# Exploring substitutions in a nanobody against a RelE/ParE family toxin

The target is a RelE/ParE family toxin from a type II toxin-antitoxin system of a Verrucomicrobiota bacterium. The site centres on a helix that mixes hydrophobic and polar side chains, flanked by the following loop and the N-terminal segment.

Target sequence, possibly one domain of the protein: MPEYIRQVVRERRFEYELRGLIAEAIAADQFVEAAEFLIARDPLIGSQTEDPRVWAMPMALVEGAQVVLYYTFDENTVWFLSITRISNEQ

Starting nanobody (VHH): QVQLVESGGGLVQAGGSLRLSCAASGRTDSIRIMGWFRQAPGKERDIVAAIMTGGNFTYYADSVKGRFTISRDNAKNTVYLQMNSLKPEDTAVYYCNADSRDRKTGRSYDSWGQGTQVTVSS

Computed backbone of the complex, before any changes:
């Protein structure tokens, strides 16, 4: 069975939030490449949120800070919707 | 293009260790990410671990965190998967993958190895 890779569309909100989390452009591009590699191949790698159309993938930044990437998908496309830092206060 | 050759698979008792190697050749300067996937009989091919060539990013599937370590030797264009505390559930064919970008076109493409069998006996 052929395994195709979905196209990835990065929403404007995601792009804005990403730049706030990773200021250096090369590092931000590298993070996106890793996220696309993981999620576009198998979007079920994440977990569904309370909205069943929205999925969440916890990831780590290079320096170890934890973030969650929120996305949705259909059979051909993954949309990166937003990305937020996880608080480590617990 | 990019060619990948895996080695290091075999039979090992539960609790044991193995180290897989994946040597890349060809257009290795185009590789952005290398990873290990595995496929057990009757199951889908699942990601195990991945590492970026140009940074410190690594990824591990939850089922292997703390037991497996991915690493890269850039001088040899080789990626390793150190597998410790092996369980029978780790039994699978392990495939090396390289995700590359063509600098002229900007397109991404995948390369896959032929796979190496890992069998963990109880």
């Amino acid at each position: 069975m052929p395994e195709y890779i979905r196209q990835v569309v990065r929403e404007r909100r995601f792009e804005y939030e990403l730049r706030g989390l990773i200021a250096e452009a090369i590092a931000a591009d590298q993070f996106v490449e890793a996220a696309e590699f993981l999620i576009a191949r198998d979007p079920l790698i994440g977990s569904q949120t309370e909205d069943p159309r929205v999925w969440a993938m916890p990831m780590a930044l290079v320096e170890g800070a934890q973030v969650v990437l929120y996305y949705t998908f259909d059979e051909n496309t993954v949309w990166f919707l937003s990305i937020t830092r996880i608080s480590n206060e617990q | 293009q990019v060619q990948l050759v895996e080695s290091g698979g075999g039979l090992v008792q539960a609790g044991g260790s193995l180290r897989l190697s994946c040597a890349a050749s060809g257009r290795t300067d185009s590789i952005r990410i290398m990873g290990w996937f595995r496929q057990a009989p009757g199951k889908e091919r699942d990601i195990v671990a991945a590492i970026m060539t140009g940074g410190n990013f690594t990824y591990y599937a939850d089922s292997v965190k703390g037991r497996f370590t991915i690493s890269r030797d850039n001088a040899k264009n080789t990626v390793y998967l150190q597998m410790n505390s092996l369980k029978p559930e780790d039994t699978a064919v392990y495939y090396c993958n390289a995700d590359s970008r063509d600098r002229k076109t900007g397109r991404s493409y995948d390369s896959w190895g032929q796979g190496t069998q890992v069998t963990v006996s109880s």

All structures and binding effects described here come from computation, not experiment. Residues are numbered sequentially along each chain, without an antibody numbering scheme.

At the start, binder Ile33, Phe37, Ile47, Ala50 and Asp99 surround the target's own Phe37. The binder's CDR2 loop lies along target Gln30, Ala34 and Leu38, while acidic residues of CDR3 pair with target Arg41. Each design makes substitutions in the incumbent, the best binder so far, and is compared with it.

## Design 1

Binder Phe57 changes to Val, Tyr59 to Phe and Arg101 to His. Phe57 rests on target Ala34 and Met59, Tyr59 covers target Leu38, Ile45 and Met57, and Arg101 has no consistent partner. Predicted affinity decreases sharply, and the incumbent stays. No reliable binding pose emerges, so lost hydrophobic coverage is only a possible cause.

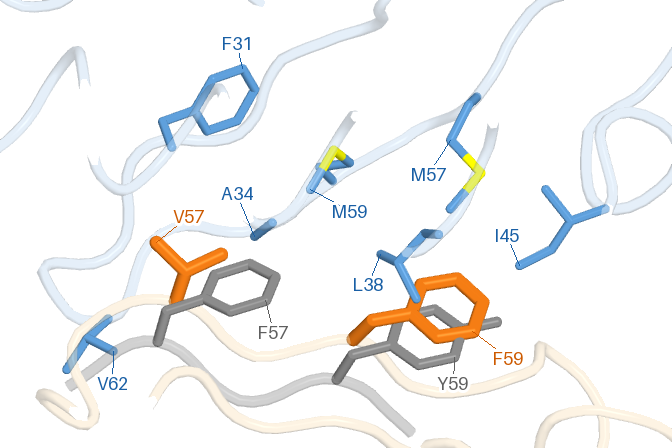
Phe57 to Val and Tyr59 to Phe near target Ala34, Leu38, Ile45 and Met59, with old side chains gray, new ones orange and target residues blue. Dashes in these pictures mark polar contacts in a single prediction; the text follows the consensus of the predictions, so the two can differ.

## Design 2

Binder Arg32, which grazes target Glu33 from CDR1, changes to Lys. Predicted affinity is essentially unchanged, and Arg stays. Lys sits more closely against Glu33, but both side chains offer this acid a flexible positive charge, which may make them interchangeable.

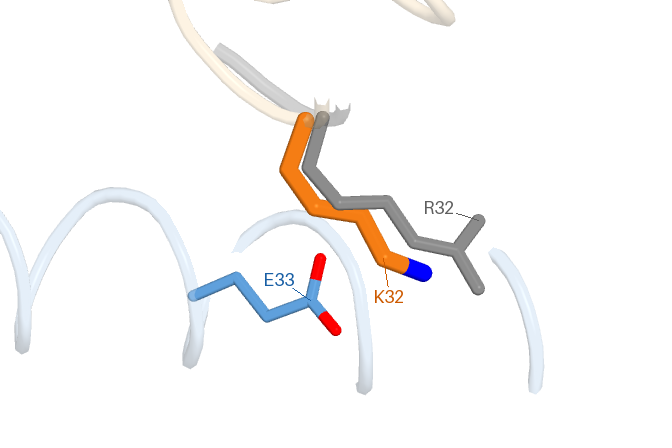
Arg32 to Lys beside target Glu33.

## Design 3

The binder substitutions are Gly55 to Ser, Phe57 to Gln and Asp110 to Tyr. Gly55 brushes target Gln30, Phe57 contacts target Ala34 and Met59, and Asp110 forms a salt bridge with target Arg41. The set is predicted to destabilize the complex greatly and is dropped. The binder cannot be placed with confidence. Making a hydrophobic contact polar and removing a charge pair could both contribute.

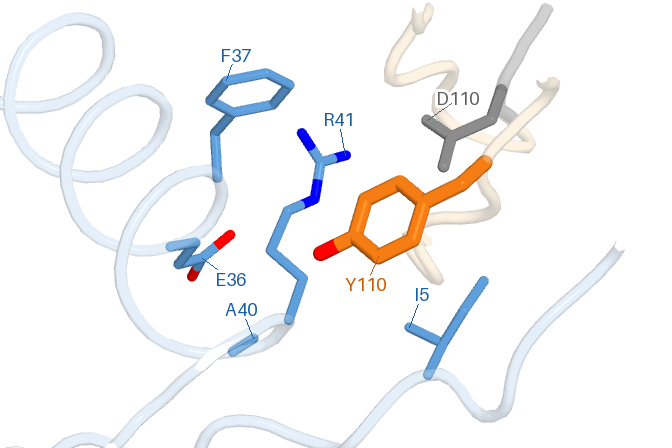
Asp110 to Tyr near target Ile5, Phe37 and Arg41.

## Design 4

Binder Phe57 changes to Ser, Tyr59 to Leu and Asp99 to Glu. The two rings cover the hydrophobic patch around target Ala34 and Leu38, while Asp99 touches target Phe37 and pairs with target Arg41. This design is far inferior by the score and is discarded. Without a dependable pose, contacts cannot explain the result, though Ser would preserve little of the packing at position 57.

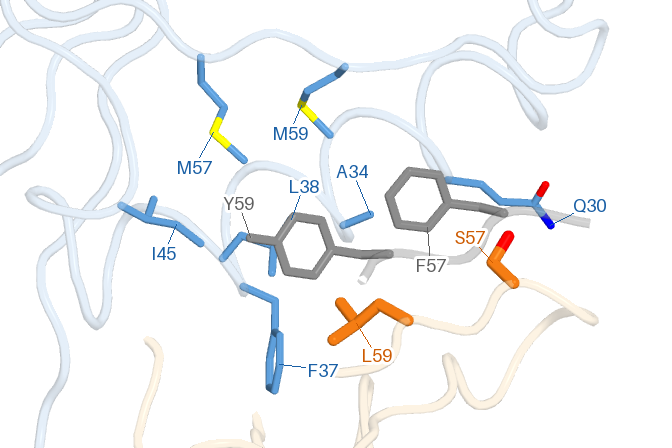
Tyr59 to Leu and Phe57 to Ser near target Ala34, Leu38, Ile45 and Met59.

## Design 5

Binder Phe57, lying against target Ala34 and Met59, changes to Trp. Predicted affinity increases, and this becomes the incumbent. Trp keeps target Ala34 and exchanges Met59 for Leu38, while binder Tyr59 loses target Ile45. The broader ring probably covers the hydrophobic face of the helix well enough to outweigh those losses.

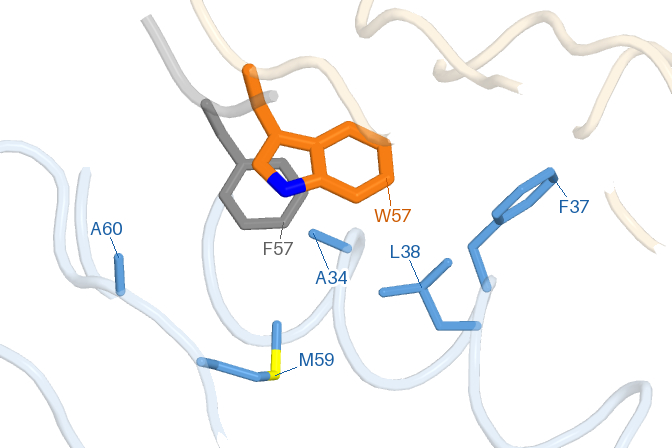
Phe57 to Trp with target Ala34, Phe37, Leu38 and Met59.

## Design 6

Here binder Gly54 changes to Glu, Tyr59 to Ala and Asp99 to Asn. Gly54 now skims target Gln30, Tyr59 contacts target Leu38, and Asp99 meets target Phe37 and Arg41. The design is level by the score, so the incumbent stays.

Glu54 remains marginal, Ala59 loses its contact, and Asn99 keeps target Phe37 without the salt bridge. Elsewhere, binder Asp102 and Arg107 engage target Tyr4, and binder Ser108 forms a backbone hydrogen bond with target Ile5. These gains may offset the losses.

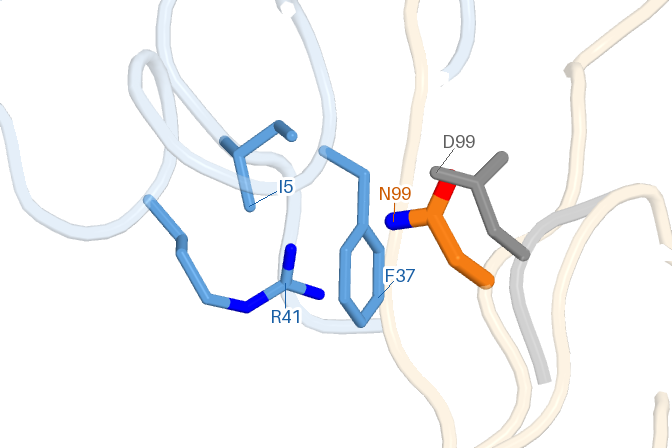
Asp99 to Asn near target Ile5, Phe37 and Arg41.

## Design 7

Binder Gly55 changes to His, Tyr59 to Pro and Arg101 to Gln. Tyr59 leans on target Leu38, whereas Gly55 and Arg101 only graze target Gln30 and Glu33, respectively. Predicted affinity decreases steeply, and none is kept. The model finds no convincing pose. Since Ala at position 59 is tolerated in design 6, backbone strain from introducing Pro or replacing Gly seems likelier than simple loss of the ring.

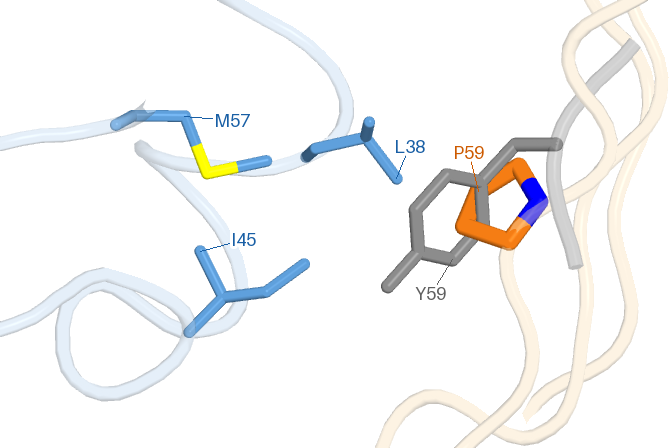
Tyr59 to Pro near target Leu38, Ile45 and Met57.

## Design 8

Binder Met52, which spans target Gln30 and Ala34 from CDR2, changes to Asn. The modelled interface is about as good as before, and Met stays. The shorter Asn makes no lasting contact, while binder Arg32 settles against target Glu33. Either the Met packing contributes little or this gain compensates.

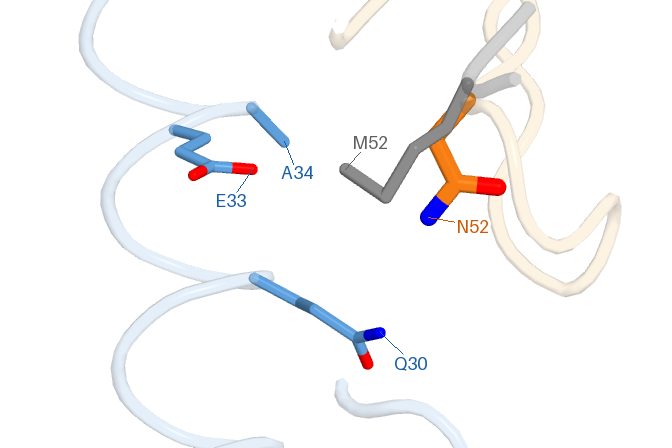
Met52 to Asn near target Gln30, Glu33 and Ala34.

## Design 9

The binder substitutions are Trp57 to Lys and Asp99 to Asn. Trp57 covers target Ala34 and Leu38, and Asp99 engages target Phe37 and Arg41. The modelled interface deteriorates severely, so the pair is rejected.

Lys57 merely brushes target Ala60, and Asn99 again keeps target Phe37 but loses the salt bridge. New contacts with target Tyr4, Glu33 and Glu36 do not make up the difference. Because design 6 tolerates Asn99, the likelier cause is a charged chain replacing the ring over a hydrophobic patch.

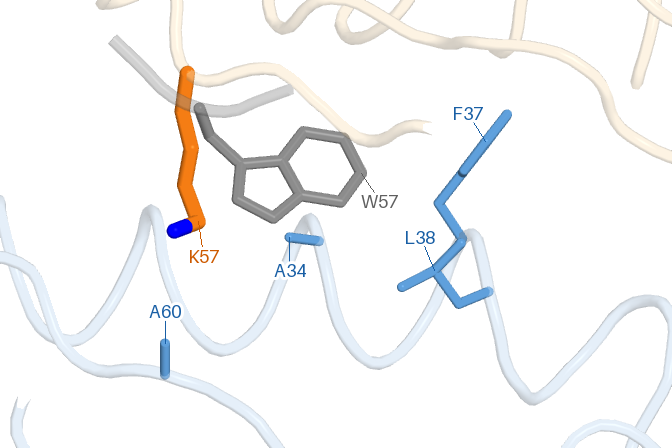
Trp57 to Lys near target Ala34, Leu38 and Ala60.

## Design 10

Binder Trp57, on target Ala34 and Leu38, changes to Tyr. This is predicted to destabilize the complex strongly, and Trp stays. Tyr contacts target Phe31, Ala34 and Val62 and hydrogen-bonds to the backbone of target Ala60, but leaves Leu38. The contacts do not readily explain so large a drop, although burying a polar hydroxyl may cost more than its hydrogen bond returns.

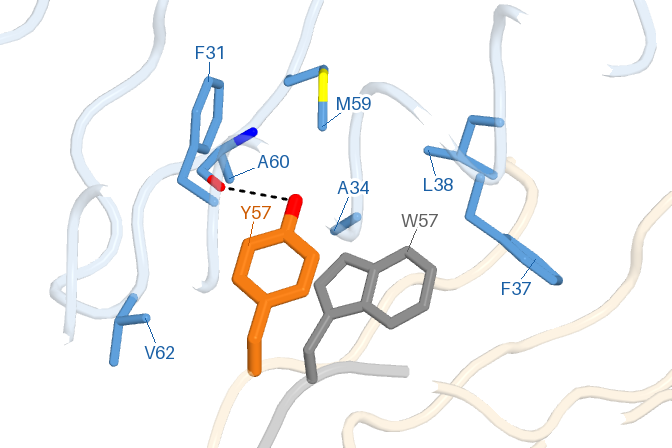
Trp57 to Tyr among target Phe31, Ala34, Leu38, Ala60 and Val62.

## Design 11

Binder Ala50 changes to Leu and Asp99 to Ser. Both old residues touch target Phe37, and Asp99 also pairs with target Arg41. The result is far inferior by the score and is set aside. Leu50 contacts target Leu38 instead, while Ser99 keeps target Phe37 and hydrogen-bonds to Arg41, as binder Asn97 now does too. Leu may crowd the pocket around the target's ring, but its effect cannot be separated from that of Ser.

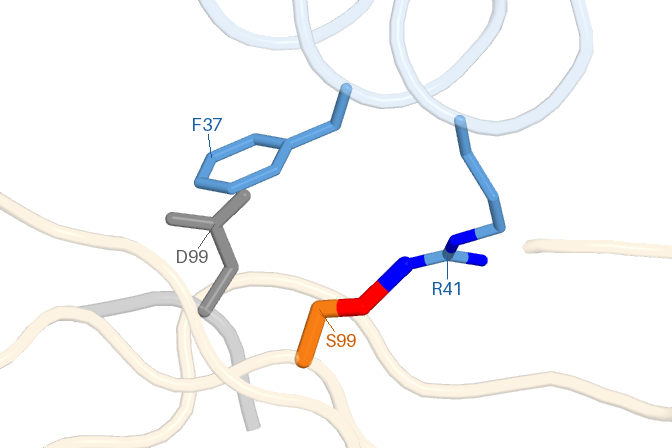
Asp99 to Ser beside target Phe37 and Arg41.

## Design 12

Binder Ile33 changes to Ser, Trp57 to Tyr and Asp99 to Phe. Ile33 and Asp99 flank target Phe37, Asp99 pairs with target Arg41, and Trp57 covers target Ala34 and Leu38. Predicted affinity decreases greatly, leaving the incumbent in place.

Ser33 hardly reaches target Phe37, Tyr57 lies on target Ala34 and Met59, and Phe99 meets target Ile5, Glu36 and Phe37. Tyr57 alone causes a large drop in design 10, so this result says little about a ring at position 99.

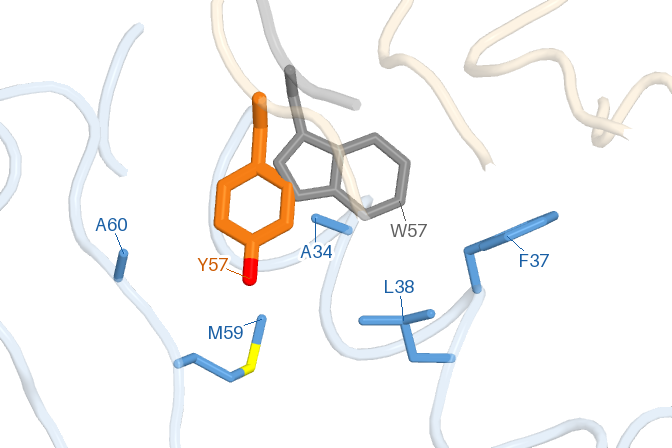
Trp57 to Tyr near target Ala34, Leu38 and Met59.

## Design 13

The binder substitutions are Arg32 to Asn, Ile33 to Ser and Asn97 to Thr. Ile33 presses against target Phe37, while Arg32 lightly touches target Glu33 and Asn97 skims target Phe37 and Arg41. The modelled interface deteriorates greatly, and the set is dropped.

Yet Asn32 contacts target Glu33, Ser33 contacts target Phe37, and Thr97 hydrogen-bonds to target Arg41, so the contacts offer no clear explanation. One possibility is that small, polar Ser shields the target's ring less well than Ile.

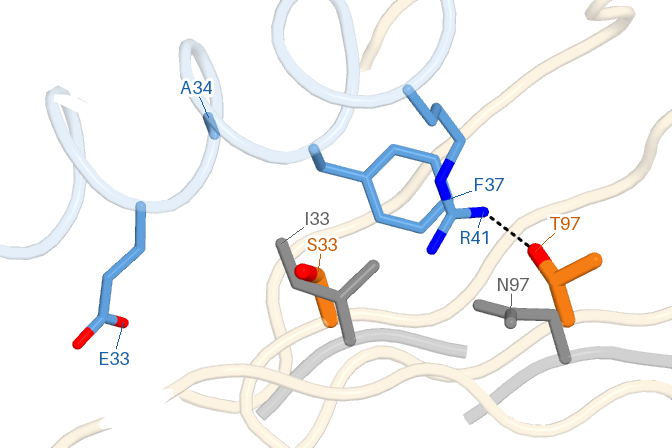
Ile33 to Ser and Asn97 to Thr near target Glu33, Phe37 and Arg41.

## Design 14

Binder Arg103, a CDR3 residue without a regular target partner, changes to Pro. Predicted affinity holds steady, and Arg is retained. Pro also stays clear of the target, suggesting that the loop accepts a rigid residue here without benefiting from it.

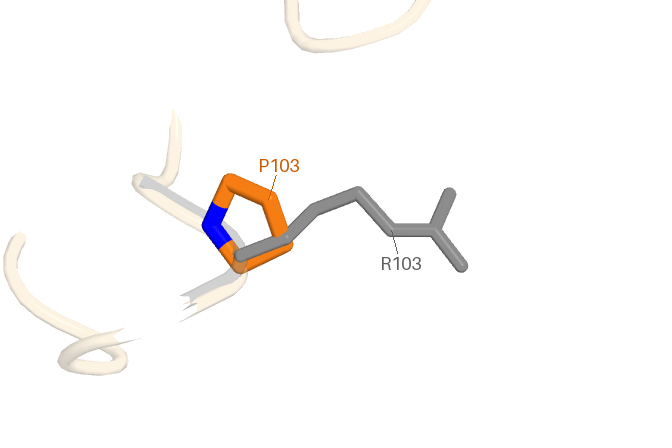
Arg103 to Pro, with no target residue close enough to draw.

## Design 15

Binder Arg101, in glancing contact with target Glu33, changes to Ser. The two designs are comparable by the score, so Arg stays. Ser has no persistent contact, which suggests that position 101 contributes little in this incumbent.

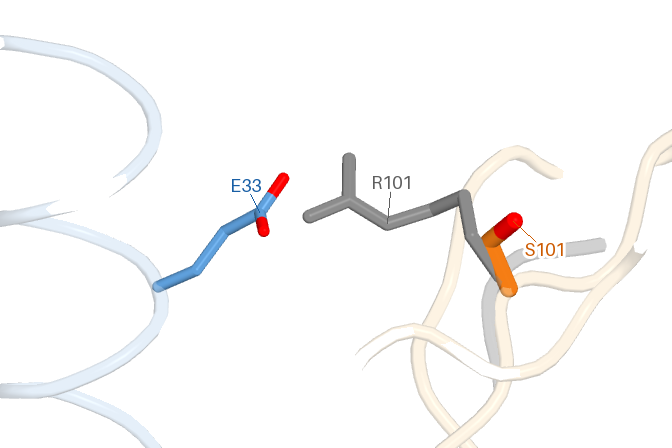
Arg101 to Ser near target Glu33.

## Design 16

Binder Met52 changes to Gln and Asp99 to Trp. Met52 lies on target Gln30 and Ala34, while Asp99 touches target Phe37 and pairs with target Arg41. Together they are predicted to stabilize the complex, and this becomes the incumbent.

Gln52 hydrogen-bonds to target Glu33 and the backbone of target Gln30, a reach that the shorter Asn lacks in design 8. Trp99 gives up the salt bridge but spreads over target Glu33, Glu36 and Phe37. Binder Arg101 also gains a salt bridge with target Glu36. Both polar bonding and broader packing may help, and neither substitution can be credited alone.

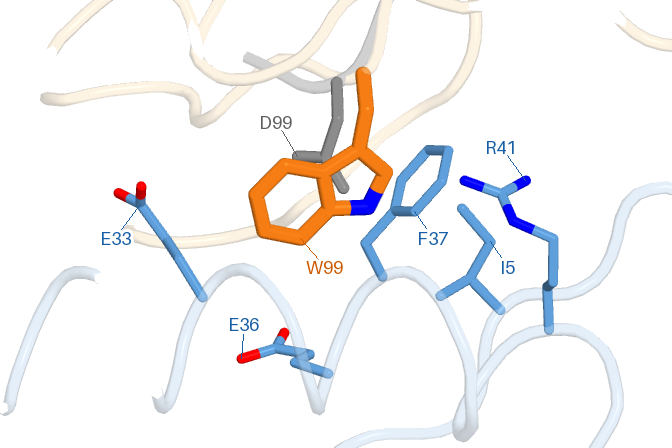
Asp99 to Trp among target Glu33, Glu36, Phe37 and Arg41.

## Design 17

Binder Tyr59, resting on target Leu38, changes to Ile. There is no appreciable shift in predicted affinity, and the incumbent stays. Ile maintains the same contact, so an aliphatic side chain apparently serves as well as the ring.

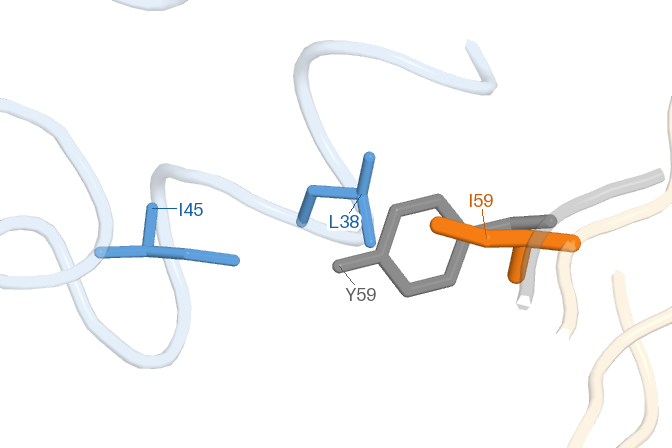
Tyr59 to Ile near target Leu38 and Ile45.

## Design 18

Binder Trp57 changes to Ile, Tyr59 to Ile and Trp99 to Tyr. Trp57 now covers target Ala34, Phe37 and Leu38, Tyr59 touches target Leu38, and Trp99 spans target Glu33, Glu36 and Phe37. The modelled interface improves, and all three are carried forward.

Ile57 sits on target Gln30 and Ala34, Ile59 takes over target Phe37 and Leu38, and Tyr99 links target Ile5 and Phe37. Binder Ile33 also reaches target Glu33. The smaller side chains may fit together better along the helix. Ile59 alone is neutral, so the gain probably involves at least one of the other substitutions.

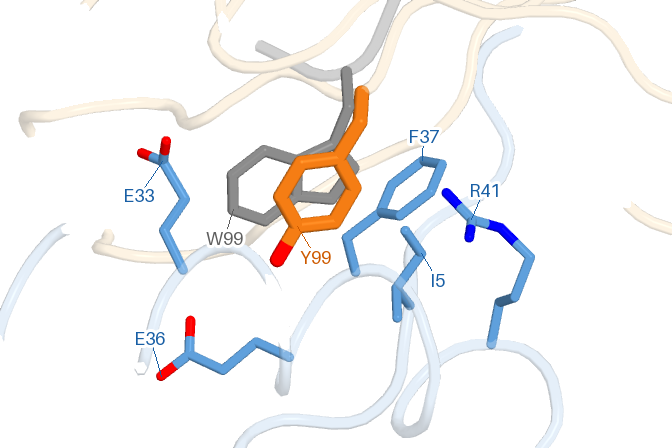
Trp99 to Tyr among target Ile5, Glu33, Glu36 and Phe37.

## Design 19

Binder Tyr109, which lies against target Pro2 and Tyr4 from CDR3, changes to Gln. Predicted affinity decreases, and Tyr stays. Gln only grazes target Ile5. Binder Arg107 loses target Tyr4, and both Arg107 and Ser108 lose their hydrogen bonds to the target's Ile5 backbone. The ring probably holds this stretch of CDR3 against the target's N-terminal segment.

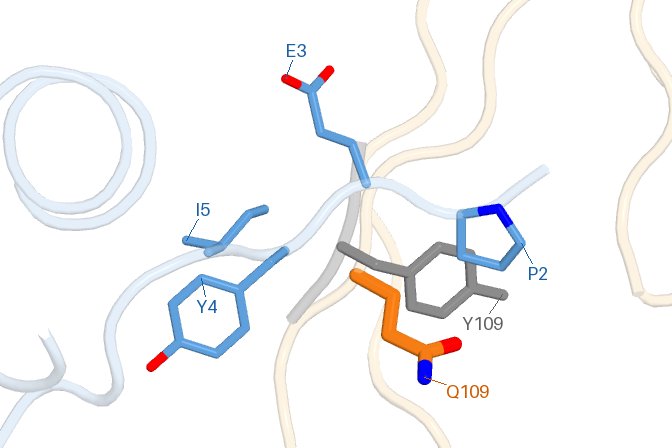
Tyr109 to Gln near target Pro2, Glu3, Tyr4 and Ile5.

## The final design

Design 18 is the best overall and is far superior to the start by the score. Its net substitutions are Met52 to Gln, Phe57 to Ile, Tyr59 to Ile and Asp99 to Tyr, and its interface is predicted with confidence.

Final sequence: QVQLVESGGGLVQAGGSLRLSCAASGRTDSIRIMGWFRQAPGKERDIVAAIQTGGNITIYADSVKGRFTISRDNAKNTVYLQMNSLKPEDTAVYYCNAYSRDRKTGRSYDSWGQGTQVTVSS

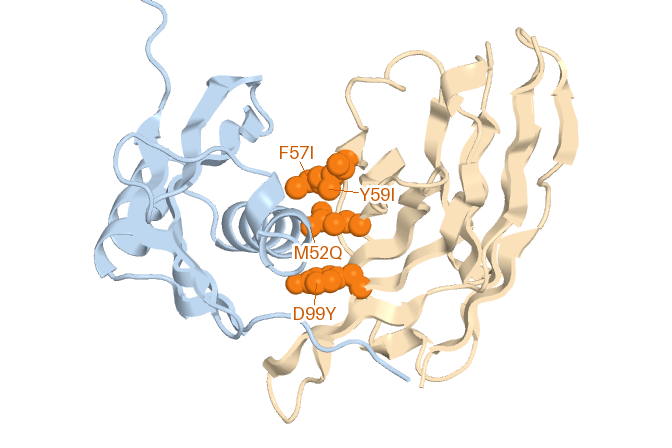
The final complex, with the target pale blue, the binder pale orange and side chains that differ from the start as orange spheres.

## What this target wants from a binder

The predictions favor a hydrophobic enclosure for target Phe37, built from binder Ile33, Phe37, Ile47, Ala50, Ile59 and Tyr99. An aromatic residue at binder position 99 features in both improving combinations, so the original salt bridge there appears dispensable. Binder position 57, over target Ala34, does best with a sizeable nonpolar side chain: Trp, or Ile alongside Ile59 and Tyr99.

Around this core, the favored model places polar partners. Binder Gln52 bonds to target Gln30 and Glu33, while binder Arg32, Arg101 and Asp110 pair with target Glu33, Glu36 and Arg41, respectively. Binder residues 107 to 110 run along the target's N-terminal segment through backbone hydrogen bonds, apparently anchored by the Tyr109 ring.

Single substitutions in the binder argue against Tyr at 57 and Gln at 109. The predictions also discourage Lys, Gln, Ser or Val at 57, Ser at 33, Leu at 50, Pro at 59 and Tyr at 110, though less certainly, because each appears only in combination with other changes.